# Side-chain requirements of an antibody Fv against a Weissella YbaK domain protein

The target is a YbaK/aminoacyl-tRNA synthetase-associated domain-containing protein from Weissella.

Target sequence: MSLVAGTVVFTRGDQSFFLVTEQAPRARFYTVKMHKHKNETALGSLLTGFKSDLGLSIENLRLSELAVWHDASLQVGPISLFTFTPVNIEAIDFERLHAVGLAFMNARDVRELLKSVDMTAVAGFDEGKH

Starting Fv: VH: QVELVQSGAEVKKPGESLKISCKGSGYTSRIAAFGWVRQAPGKGLEWMGIIFLANGDIRYSPSFQGQVTISADKSISTAYLQWSSLKASDTAMYYCATKLLGDYVLRYWGQGTLVTVSS VL: DIALTQPASVSGSPGQSITISCTGTSSINIEDLYVSWYQQHPGKAPKLMIYDDDERPSGVSNRFSGSKSGNTASLTISGLQAEDEADYYCSSFDDSSKKAVFGGGTKLTVL

Co-folded model of the target and the binder:
């Protein structure tokens, strides 16, 4: 079973907000199983889910970082996490996302989730540090 | 966990219209899509189509395109299956089922709605 | 052919193991898709027994197992019990095309 995860991040003031599920017991990243279609990639599978499941406009998303997510509650290995930034934050339909159980949460409210993300596993990729 | 409760059995005459419903409860925020499946008496399961809640996208099986209308009201986590003019051949059990976020499976199923169309 | 191919019936005795096959047709190749299996008792809704080729939902007995090799998926039921007598359907869903199909169903008789 191959899983891929994705999130969208924006900054407002000095605070960062991450797209997560609002499901108990804790917030998690949106995750899809990779399509086994020969012409689908991990990123392709994720973007299909962003469109169909979440209703996100992929034209409004820029890929920012690749990371590895270590979810200890799952009995699967590390999960690739694709991080996106919106081109236009005002174009995001927050109510549509809430209708399917997703919301943007302040990084302070999802610290445990963010601690489970390992940026150093993305060898050769810029860290996205500024 | 999601539970699906469908509207009650229907007895109709050919030419009548009908709209049946499927309401989700429990962790309904995890529902990405509702699918509809037909089972004629003594026959197997037939895929009819699916509606995705976030973008309203609807895909029909070719056998059912133009024969039924699938719709949803995501504010109450409810999907609908509708006929404008029933035929005797529409007599069947109709199931709704849900696809969750990130899944490729109809994971939770309703109890079924028996539709009987006879003169 | 427009559906997945299953045998019309299989039978076994209590305690034995049986296998139900599900093969893609010319219209669908399941090698690159996920296969699920449903159990349906008379008058009841289908129940998901296996998803993602070989995963069991919570509450499903480990007597049920799934596998797939090439264009053929298999459901194996070990330690047959009388309550396993039911119809079994394989299914596949292609999220990129938003298309699902079902097999024709297999009636399992426990003798």
């Amino acid at each position: 079973m191959s899983l891929v995860a994705g999130t969208v991040v924006f900054t407002r003031g000095d605070q960062s907000f991450f797209l997560v599920t609002e499901q108990a017991p804790r917030a998690r990243f949106y995750t899809v199983k990779m399509h086994k279609h020969k012409n689908e990639t991990a990123l392709g599978s994720l973007l299909t889910g962003f469109k169909s499941d979440l209703g996100l406009s992929i034209e409004n998303l820029r890929l920012s970082e690749l990371a590895v997510w270590h979810d200890a509650s799952l009995q699967v290995g590390p999960i690739s996490l694709f991080t996106f930034t919106p081109v236009n934050i005002e174009a995001i339909d927050f109510e549509r996302l809430h209708a399917v159980g997703l919301a943007f949460m302040n990084a302070r409210d999802v610290r445990e989730l963010l601690k489970s993300v390992d940026m150093t596993a993305v060898a050769g990729f810029d860290e996205g540090k500024h | 966990q999601v539970e699906l409760v469908q509207s009650g059995a229907e007895v109709k005459k050919p030419g009548e219209s009908l709209k049946i419903s499927c309401k989700g409860s429990g962790y309904t925020s995890r529902i990405a899509a509702f699918g509809w499946v037909r089972q004629a008496p003594g026959k197997g399961l037939e895929w009819m189509g699916i509606i995705f809640l976030a973008n309203g996208d609807i895909r029909y099986s070719p056998s059912f395109q133009g024969q039924v209308t699938i719709s949803a009201d995501k504010s109450i986590s409810t999907a609908y299956l509708q006929w404008s003019s029933l035929k005797a051949s529409d007599t069947a059990m109709y199931y709704c089922a849900t696809k969750l976020l990130g899944d490729y499976v109809l994971r939770y199923w309703g109890q079924g709605t028996l539709v009987t169309v006879s003169s | 052919d427009i559906a997945l191919t299953q045998p019309a019936s299989v039978s076994g005795s209590p305690g034995q193991s049986i296998t139900i096959s599900c093969t893609g047709t010319s219209s669908i190749n399941i090698e690159d898709l996920y296969v699920s299996w449903y159990q349906q008792h008379p008058g009841k809704a289908p129940k998901l027994m296996i998803y993602d080729d070989d995963e069991r939902p919570s509450g499903v007995s480990n007597r049920f197992s799934g596998s797939k090799s090439g264009n053929t998926a298999s459901l194996t039921i070990s330690g047959l019990q009388a309550e396993d007598e039911a119809d079994y359907y394989c299914s596949s869903f292609d999220d990129s095309s938003k298309k699902a199909v079902f097999g024709g169903g297999t009636k399992l008789t426990v003798l």

Binder residues are marked HC (heavy chain) or LC (light chain), unmarked residues belong to the target, and numbering is sequential along each chain. All structures and binding outcomes here are computed rather than measured.

In the starting model, the HC loops cover the end of a target helix at Ser52, Asp53 and Leu54, together with nearby Arg96. The LC mainly faces a strand and loop running from Lys33 to His37. Each mutant is compared with the parent sequence, the best design at that point.

## 1. HC D57V

Set against the parent sequence, HC D57V is predicted to bind far worse. HC Asp57 has no stable target contact, yet the valine mutant cannot be placed reliably on the target. The contacts do not explain this loss.

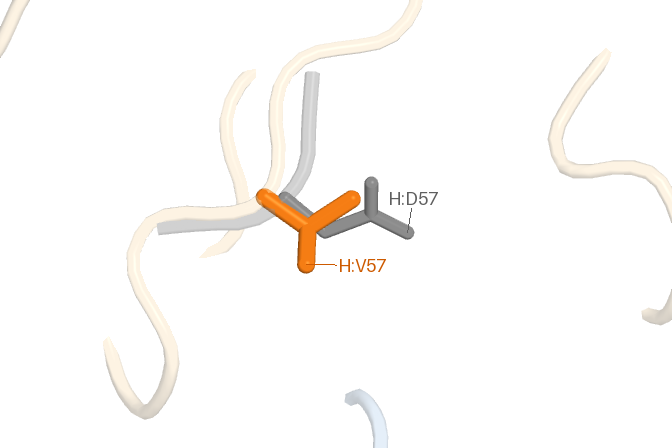
HC D57V, with the old side chain gray and the new one orange; target residues, blue in other close-ups, are too distant to appear. Here and below, any dashes link polar atoms that lie close in one sampled model; the text follows the consensus of the predictions, so the two can differ.

## 2. HC A54R

HC A54R is expected to leave the Fv binding much less tightly. HC Ala54 rests against Leu54 and Arg96, and its backbone hydrogen-bonds to the latter. Arginine yields no dependable complex, perhaps because it brings bulk and positive charge beside Arg96.

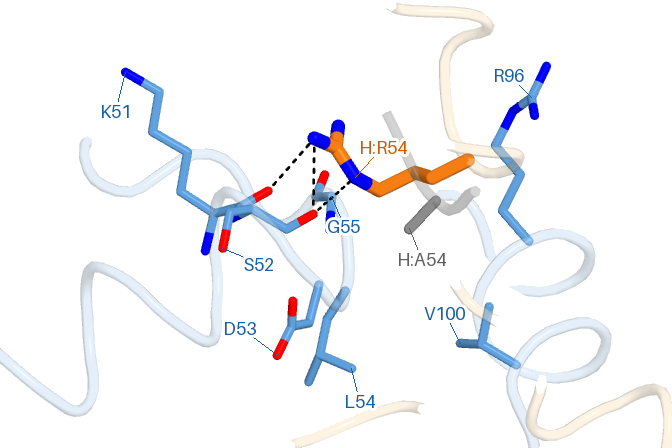
HC A54R near target Leu54, Arg96 and Val100.

## 3. HC A54Y

Predicted binding by HC A54Y falls far behind that of the parent sequence. Tyrosine is uncharged but also leaves the binding mode unresolved, suggesting that space beside Leu54 and Arg96 is the shared problem.

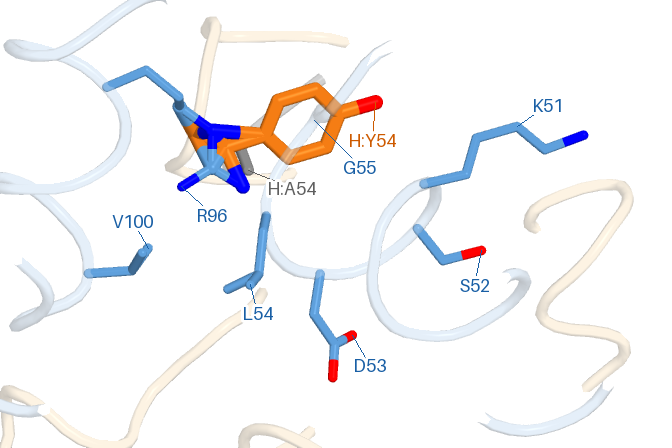
HC A54Y near target Leu54, Gly55 and Arg96.

## 4. LC Y34S + LC D52Y

The LC Y34S + LC D52Y mutant is computed to bind better, and it becomes the parent sequence. Previously, LC Tyr34 lay against Lys33 and Lys36 and hydrogen-bonded to the Met34 backbone, while LC Asp52 formed a salt bridge with Lys33. Now LC Ser34 only grazes His35, and LC Tyr52 lies against Lys33 and His35. An aromatic ring plausibly suits both the lysine's hydrocarbon stem and the histidine ring, although this comparison cannot apportion credit between the mutations.

The wider interface also shifts. HC Gly102 gains a backbone-to-backbone hydrogen bond with Lys33, HC Ala54 reaches Val100, and the Lys36 salt bridge passes from LC Asp53 to LC Asp54. Hydrogen bonds from HC Tyr104 to the Lys33 backbone and from LC Asp95 to His35 are lost.

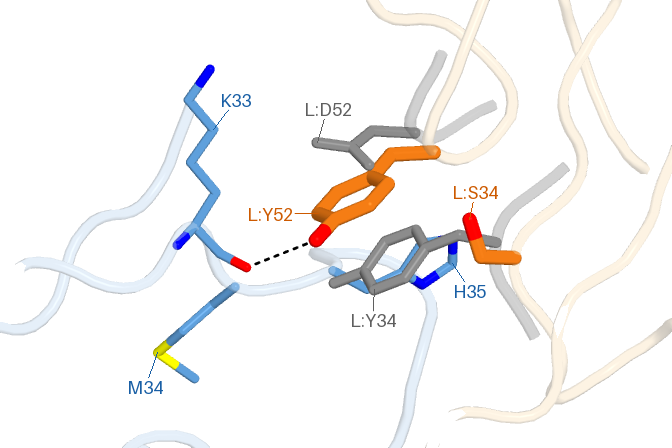
LC Y34S + LC D52Y beside target Lys33, Met34 and His35, with the old binder superposed on the new pose.

## 5. HC A32Y

HC A32Y is predicted to weaken binding greatly. HC Ala32 sits against Asp53, and the mutant has no credible docked arrangement. A ring probably cannot fit where the methyl group meets the helix.

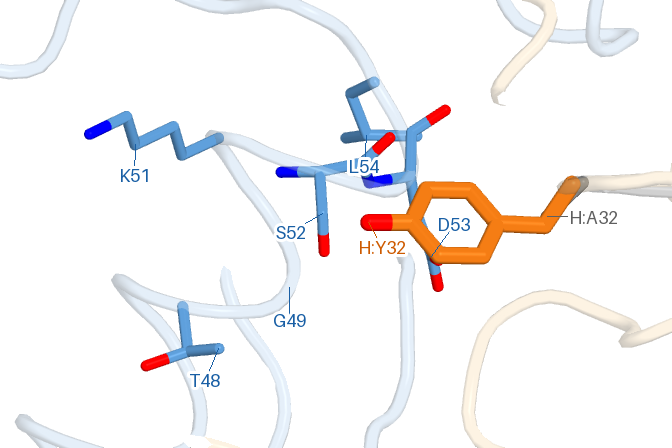
HC A32Y superposed on the earlier pose, near target Ser52, Asp53 and Leu54.

## 6. HC L100H

Modelled binding by HC L100H trails that of the parent sequence. Leucine and histidine both merely brush Asp53, but HC Ala54 loses its contact with Val100, so the cost may be indirect.

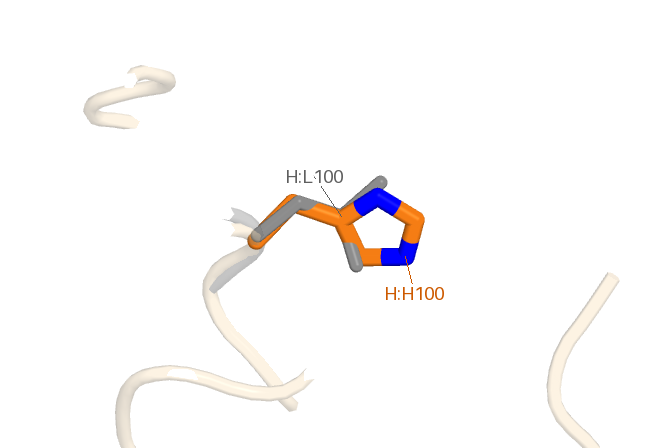
HC L100H, with no target residue close enough to draw.

## 7. HC Y104H + LC D32W

Compared with the parent sequence, HC Y104H + LC D32W is predicted to bind worse. HC Tyr104 only skims Thr48 and Gly49, whereas histidine hydrogen-bonds to the Lys33 backbone and meets His35. LC Asp32 grazes Lys38, whereas tryptophan covers His37 and Lys38. Hydrogen bonds also appear from the LC Ser34 backbone to His35 and from LC Lys98 to Ser52.

However, HC Lys74 parts from Ala99 and HC Leu101 from Tyr30. These packing losses may outweigh the gains, though neither mutation can be blamed alone.

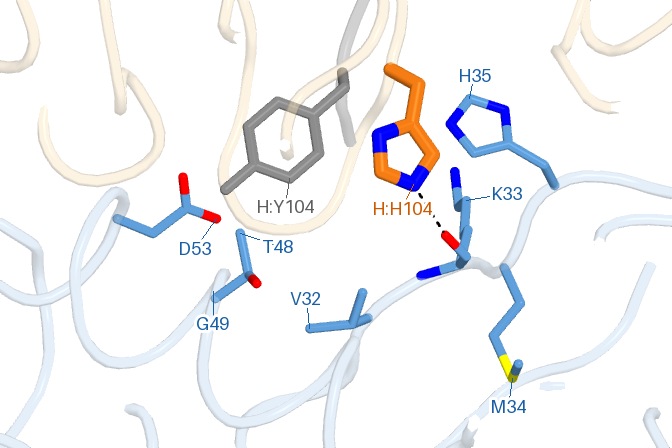
HC Y104H among target Lys33, His35, Thr48 and Gly49.

## 8. HC L101D

HC L101D is expected to loosen binding severely. HC Leu101 nestles against Tyr30, Asp53 and Val100, and no reliable complex emerges with aspartate. The likely reasons are lost hydrophobic contact and repulsion from Asp53.

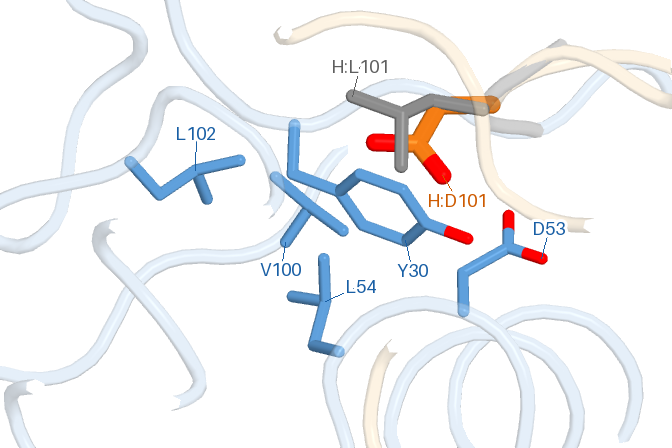
HC L101D superposed on the earlier pose, near target Tyr30, Asp53 and Val100.

## 9. HC L101V

Computed binding by HC L101V lies far below that of the parent sequence. Valine is hydrophobic, yet it too leaves the Fv's placement uncertain. Shorter and branched nearer the backbone, it may fail to reach Tyr30 and Val100 as leucine does.

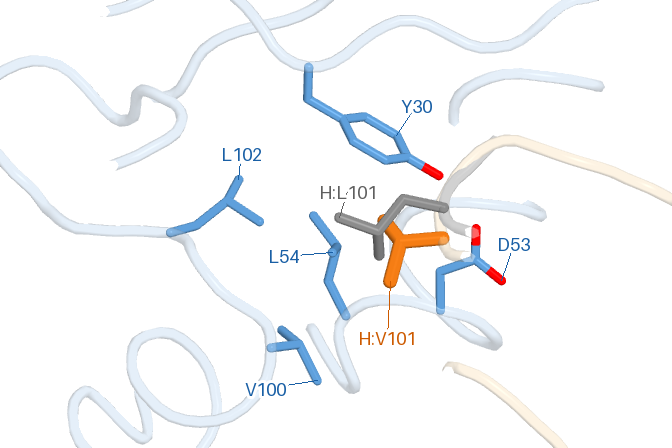
HC L101V near target Tyr30, Leu54 and Val100.

## 10. LC Y52D

Relative to the parent sequence, LC Y52D is modelled as binding far worse. Restoring aspartate removes the ring that lies against Lys33 and His35, and no convincing complex remains. LC Tyr52 therefore matters when LC Ser34 is present, though whether the serine itself helps is unresolved.

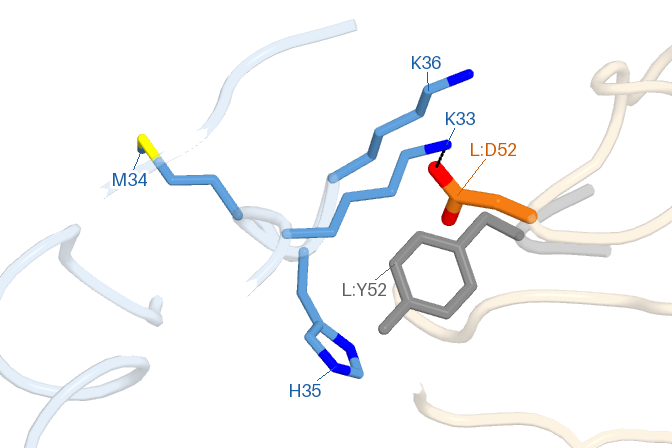
LC Y52D beside target Lys33, Met34, His35 and Lys36.

## 11. HC K99H

HC K99H is predicted to leave the Fv bound much more weakly. HC Lys99 forms a salt bridge with Asp53, and the mutant finds no well-defined position. Histidine, shorter and mostly neutral, is presumably unable to maintain that pairing.

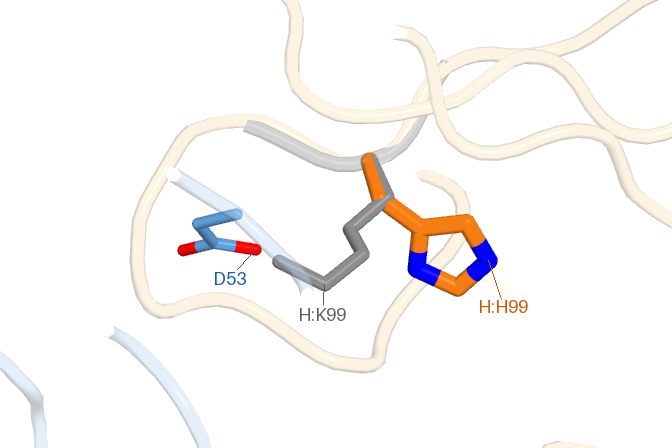
HC K99H superposed on the earlier pose, beside target Asp53.

## 12. HC A54V

Predicted binding by HC A54V falls far short of the parent sequence's. Alanine here touches Leu54 and Val100, and even valine prevents a trustworthy model of the complex. Together with the arginine and tyrosine mutants, this points to a strict size limit.

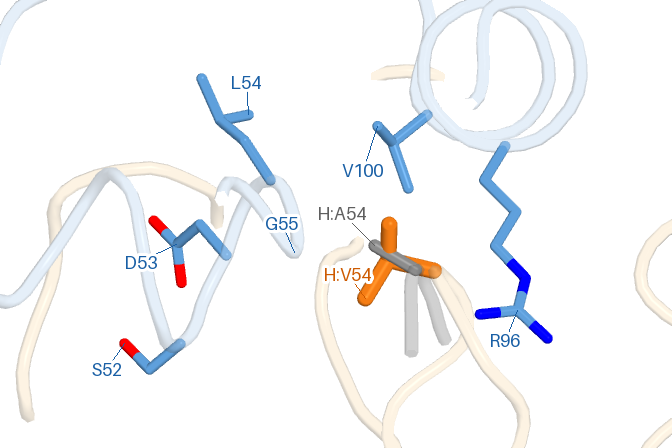
HC A54V near target Leu54, Arg96 and Val100.

## 13. LC L33D

Assessed against the parent sequence, LC L33D is computed to bind worse. Leucine grazes His35, while aspartate holds no lasting contact. LC Ser34 settles against His35, and LC Asp53 and LC Lys68 against His37, but HC Ala54 loses Val100 and HC Leu101 loses Tyr30. As in mutant 7, gains along the target loop seem not to repay lost HC packing.

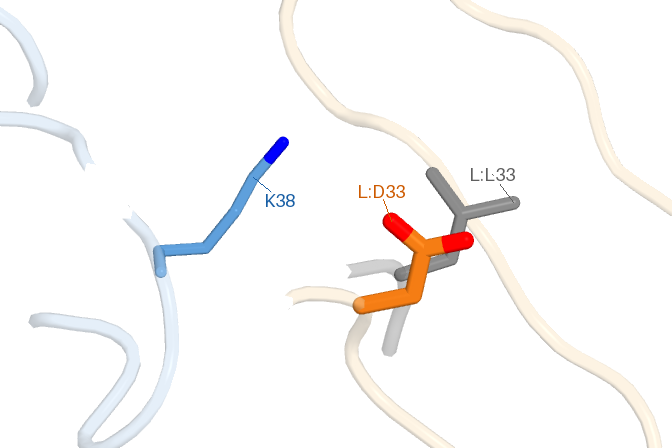
LC L33D near target Lys38.

## 14. HC F52Y

HC F52Y is expected to tighten binding, and it is carried forward. Both rings lie against Ser52. The added hydroxyl may suit this polar surface, but no new contact accounts for the gain.

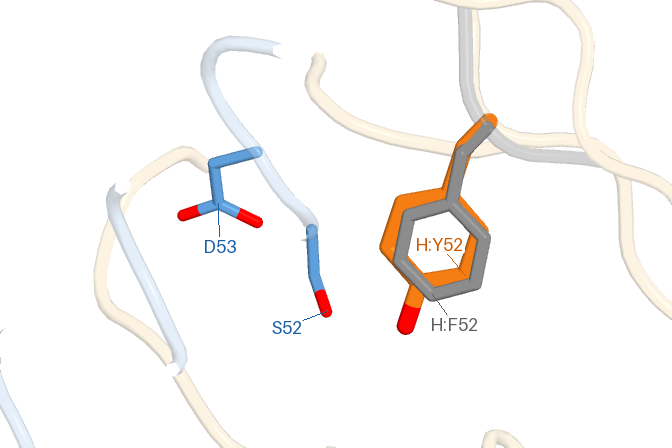
HC F52Y beside target Ser52 and Asp53.

## 15. HC N55D

Modelled binding by HC N55D surpasses that of the parent sequence, and the mutation is retained. Asparagine and aspartate both contact Gly55 and Arg96. Aspartate keeps nearly the same shape and adds a charge that plausibly complements Arg96, although no salt bridge is seen.

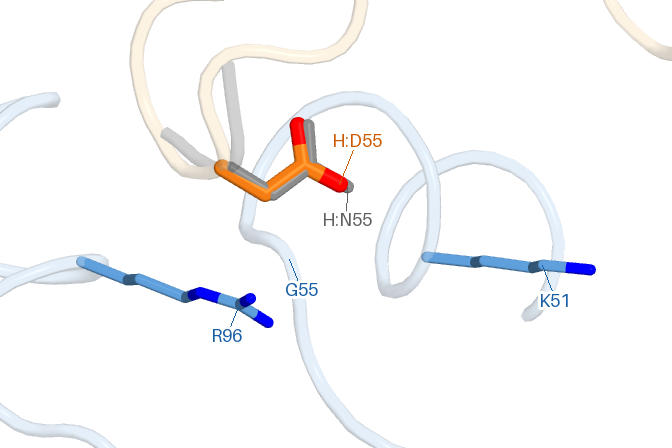
HC N55D near target Lys51, Gly55 and Arg96.

## 16. HC D55E + LC L33E

Against the parent sequence, HC D55E + LC L33E is predicted to bind far worse. HC Asp55 adjoins Gly55 and Arg96, and LC Leu33 now brushes His37, but the double mutant cannot be positioned with confidence. Glutamate may be too long at HC position 55, and an acid at LC position 33 is already disfavored in mutant 13. The two effects cannot be separated.

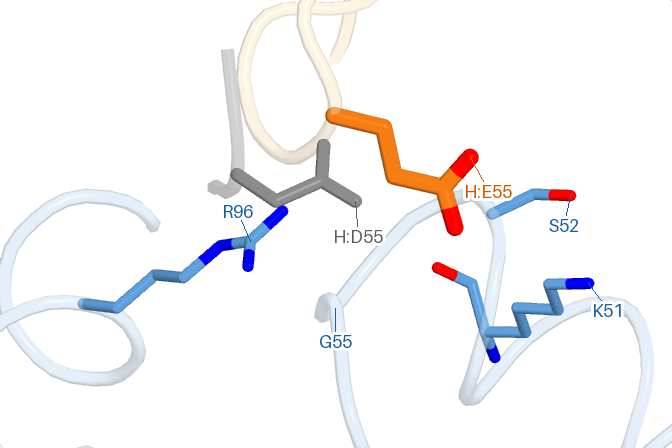
HC D55E near target Lys51, Gly55 and Arg96.

## 17. LC D95L

LC D95L is expected to leave the Fv binding less tightly. LC Asp95 hydrogen-bonds to His35 in the parent sequence, despite lying near the similarly charged Glu40. Leucine removes that repulsion and meets Thr48, but the forfeited hydrogen bond is apparently worth more.

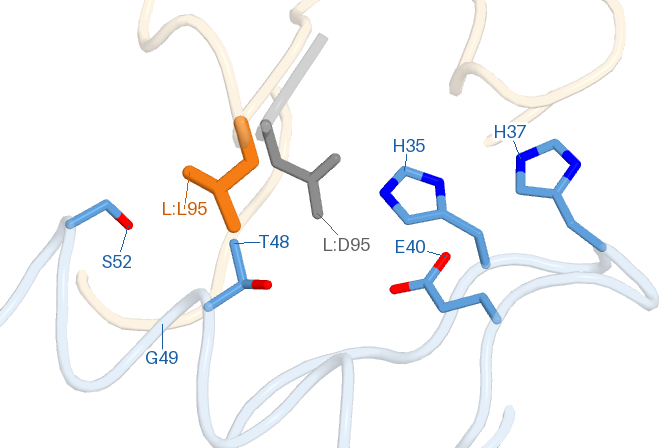
LC D95L among target His35, Glu40 and Thr48.

## The resulting design and what the target favors

The best design is mutant 15, which carries HC F52Y + HC N55D + LC Y34S + LC D52Y. It is predicted to bind far better than the starting Fv, with a confidently modelled interface.

Final Fv: VH: QVELVQSGAEVKKPGESLKISCKGSGYTSRIAAFGWVRQAPGKGLEWMGIIYLADGDIRYSPSFQGQVTISADKSISTAYLQWSSLKASDTAMYYCATKLLGDYVLRYWGQGTLVTVSS VL: DIALTQPASVSGSPGQSITISCTGTSSINIEDLSVSWYQQHPGKAPKLMIYYDDERPSGVSNRFSGSKSGNTASLTISGLQAEDEADYYCSSFDDSSKKAVFGGGTKLTVL

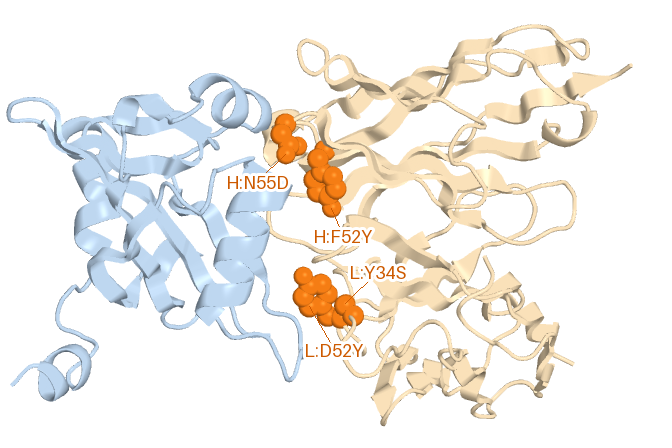
The final complex, with the target pale blue, the binder pale orange and side chains that differ from the start as orange spheres.

The predictions favor a closely fitted HC around target Asp53: a long positive side chain, HC Lys99, to pair with it, and HC Leu101 to span Tyr30 and Val100. HC positions 32 and 54 do best as small alanines. Tyrosine is preferred at HC position 52 against Ser52, and aspartate at HC position 55 beside Arg96.

Along the target strand and loop, the models favor aromatic LC Tyr52 against Lys33, at least alongside LC Ser34, and a hydrogen-bonding LC Asp95 at His35. The final interface also uses backbone hydrogen bonds from HC Gly102 to Lys33 and Asp53, and salt bridges from HC Asp103 to Lys33 and LC Asp54 to Lys36, though no mutant tests these directly.

The predictions argue against enlarging the two alanines, shortening HC Leu101, or replacing HC Lys99 with histidine. They also caution against treating HC Asp57, HC Leu100 and LC Leu33 as free to change because they make little contact, and against gaining contacts around His37 at the expense of HC packing on Tyr30 and Val100.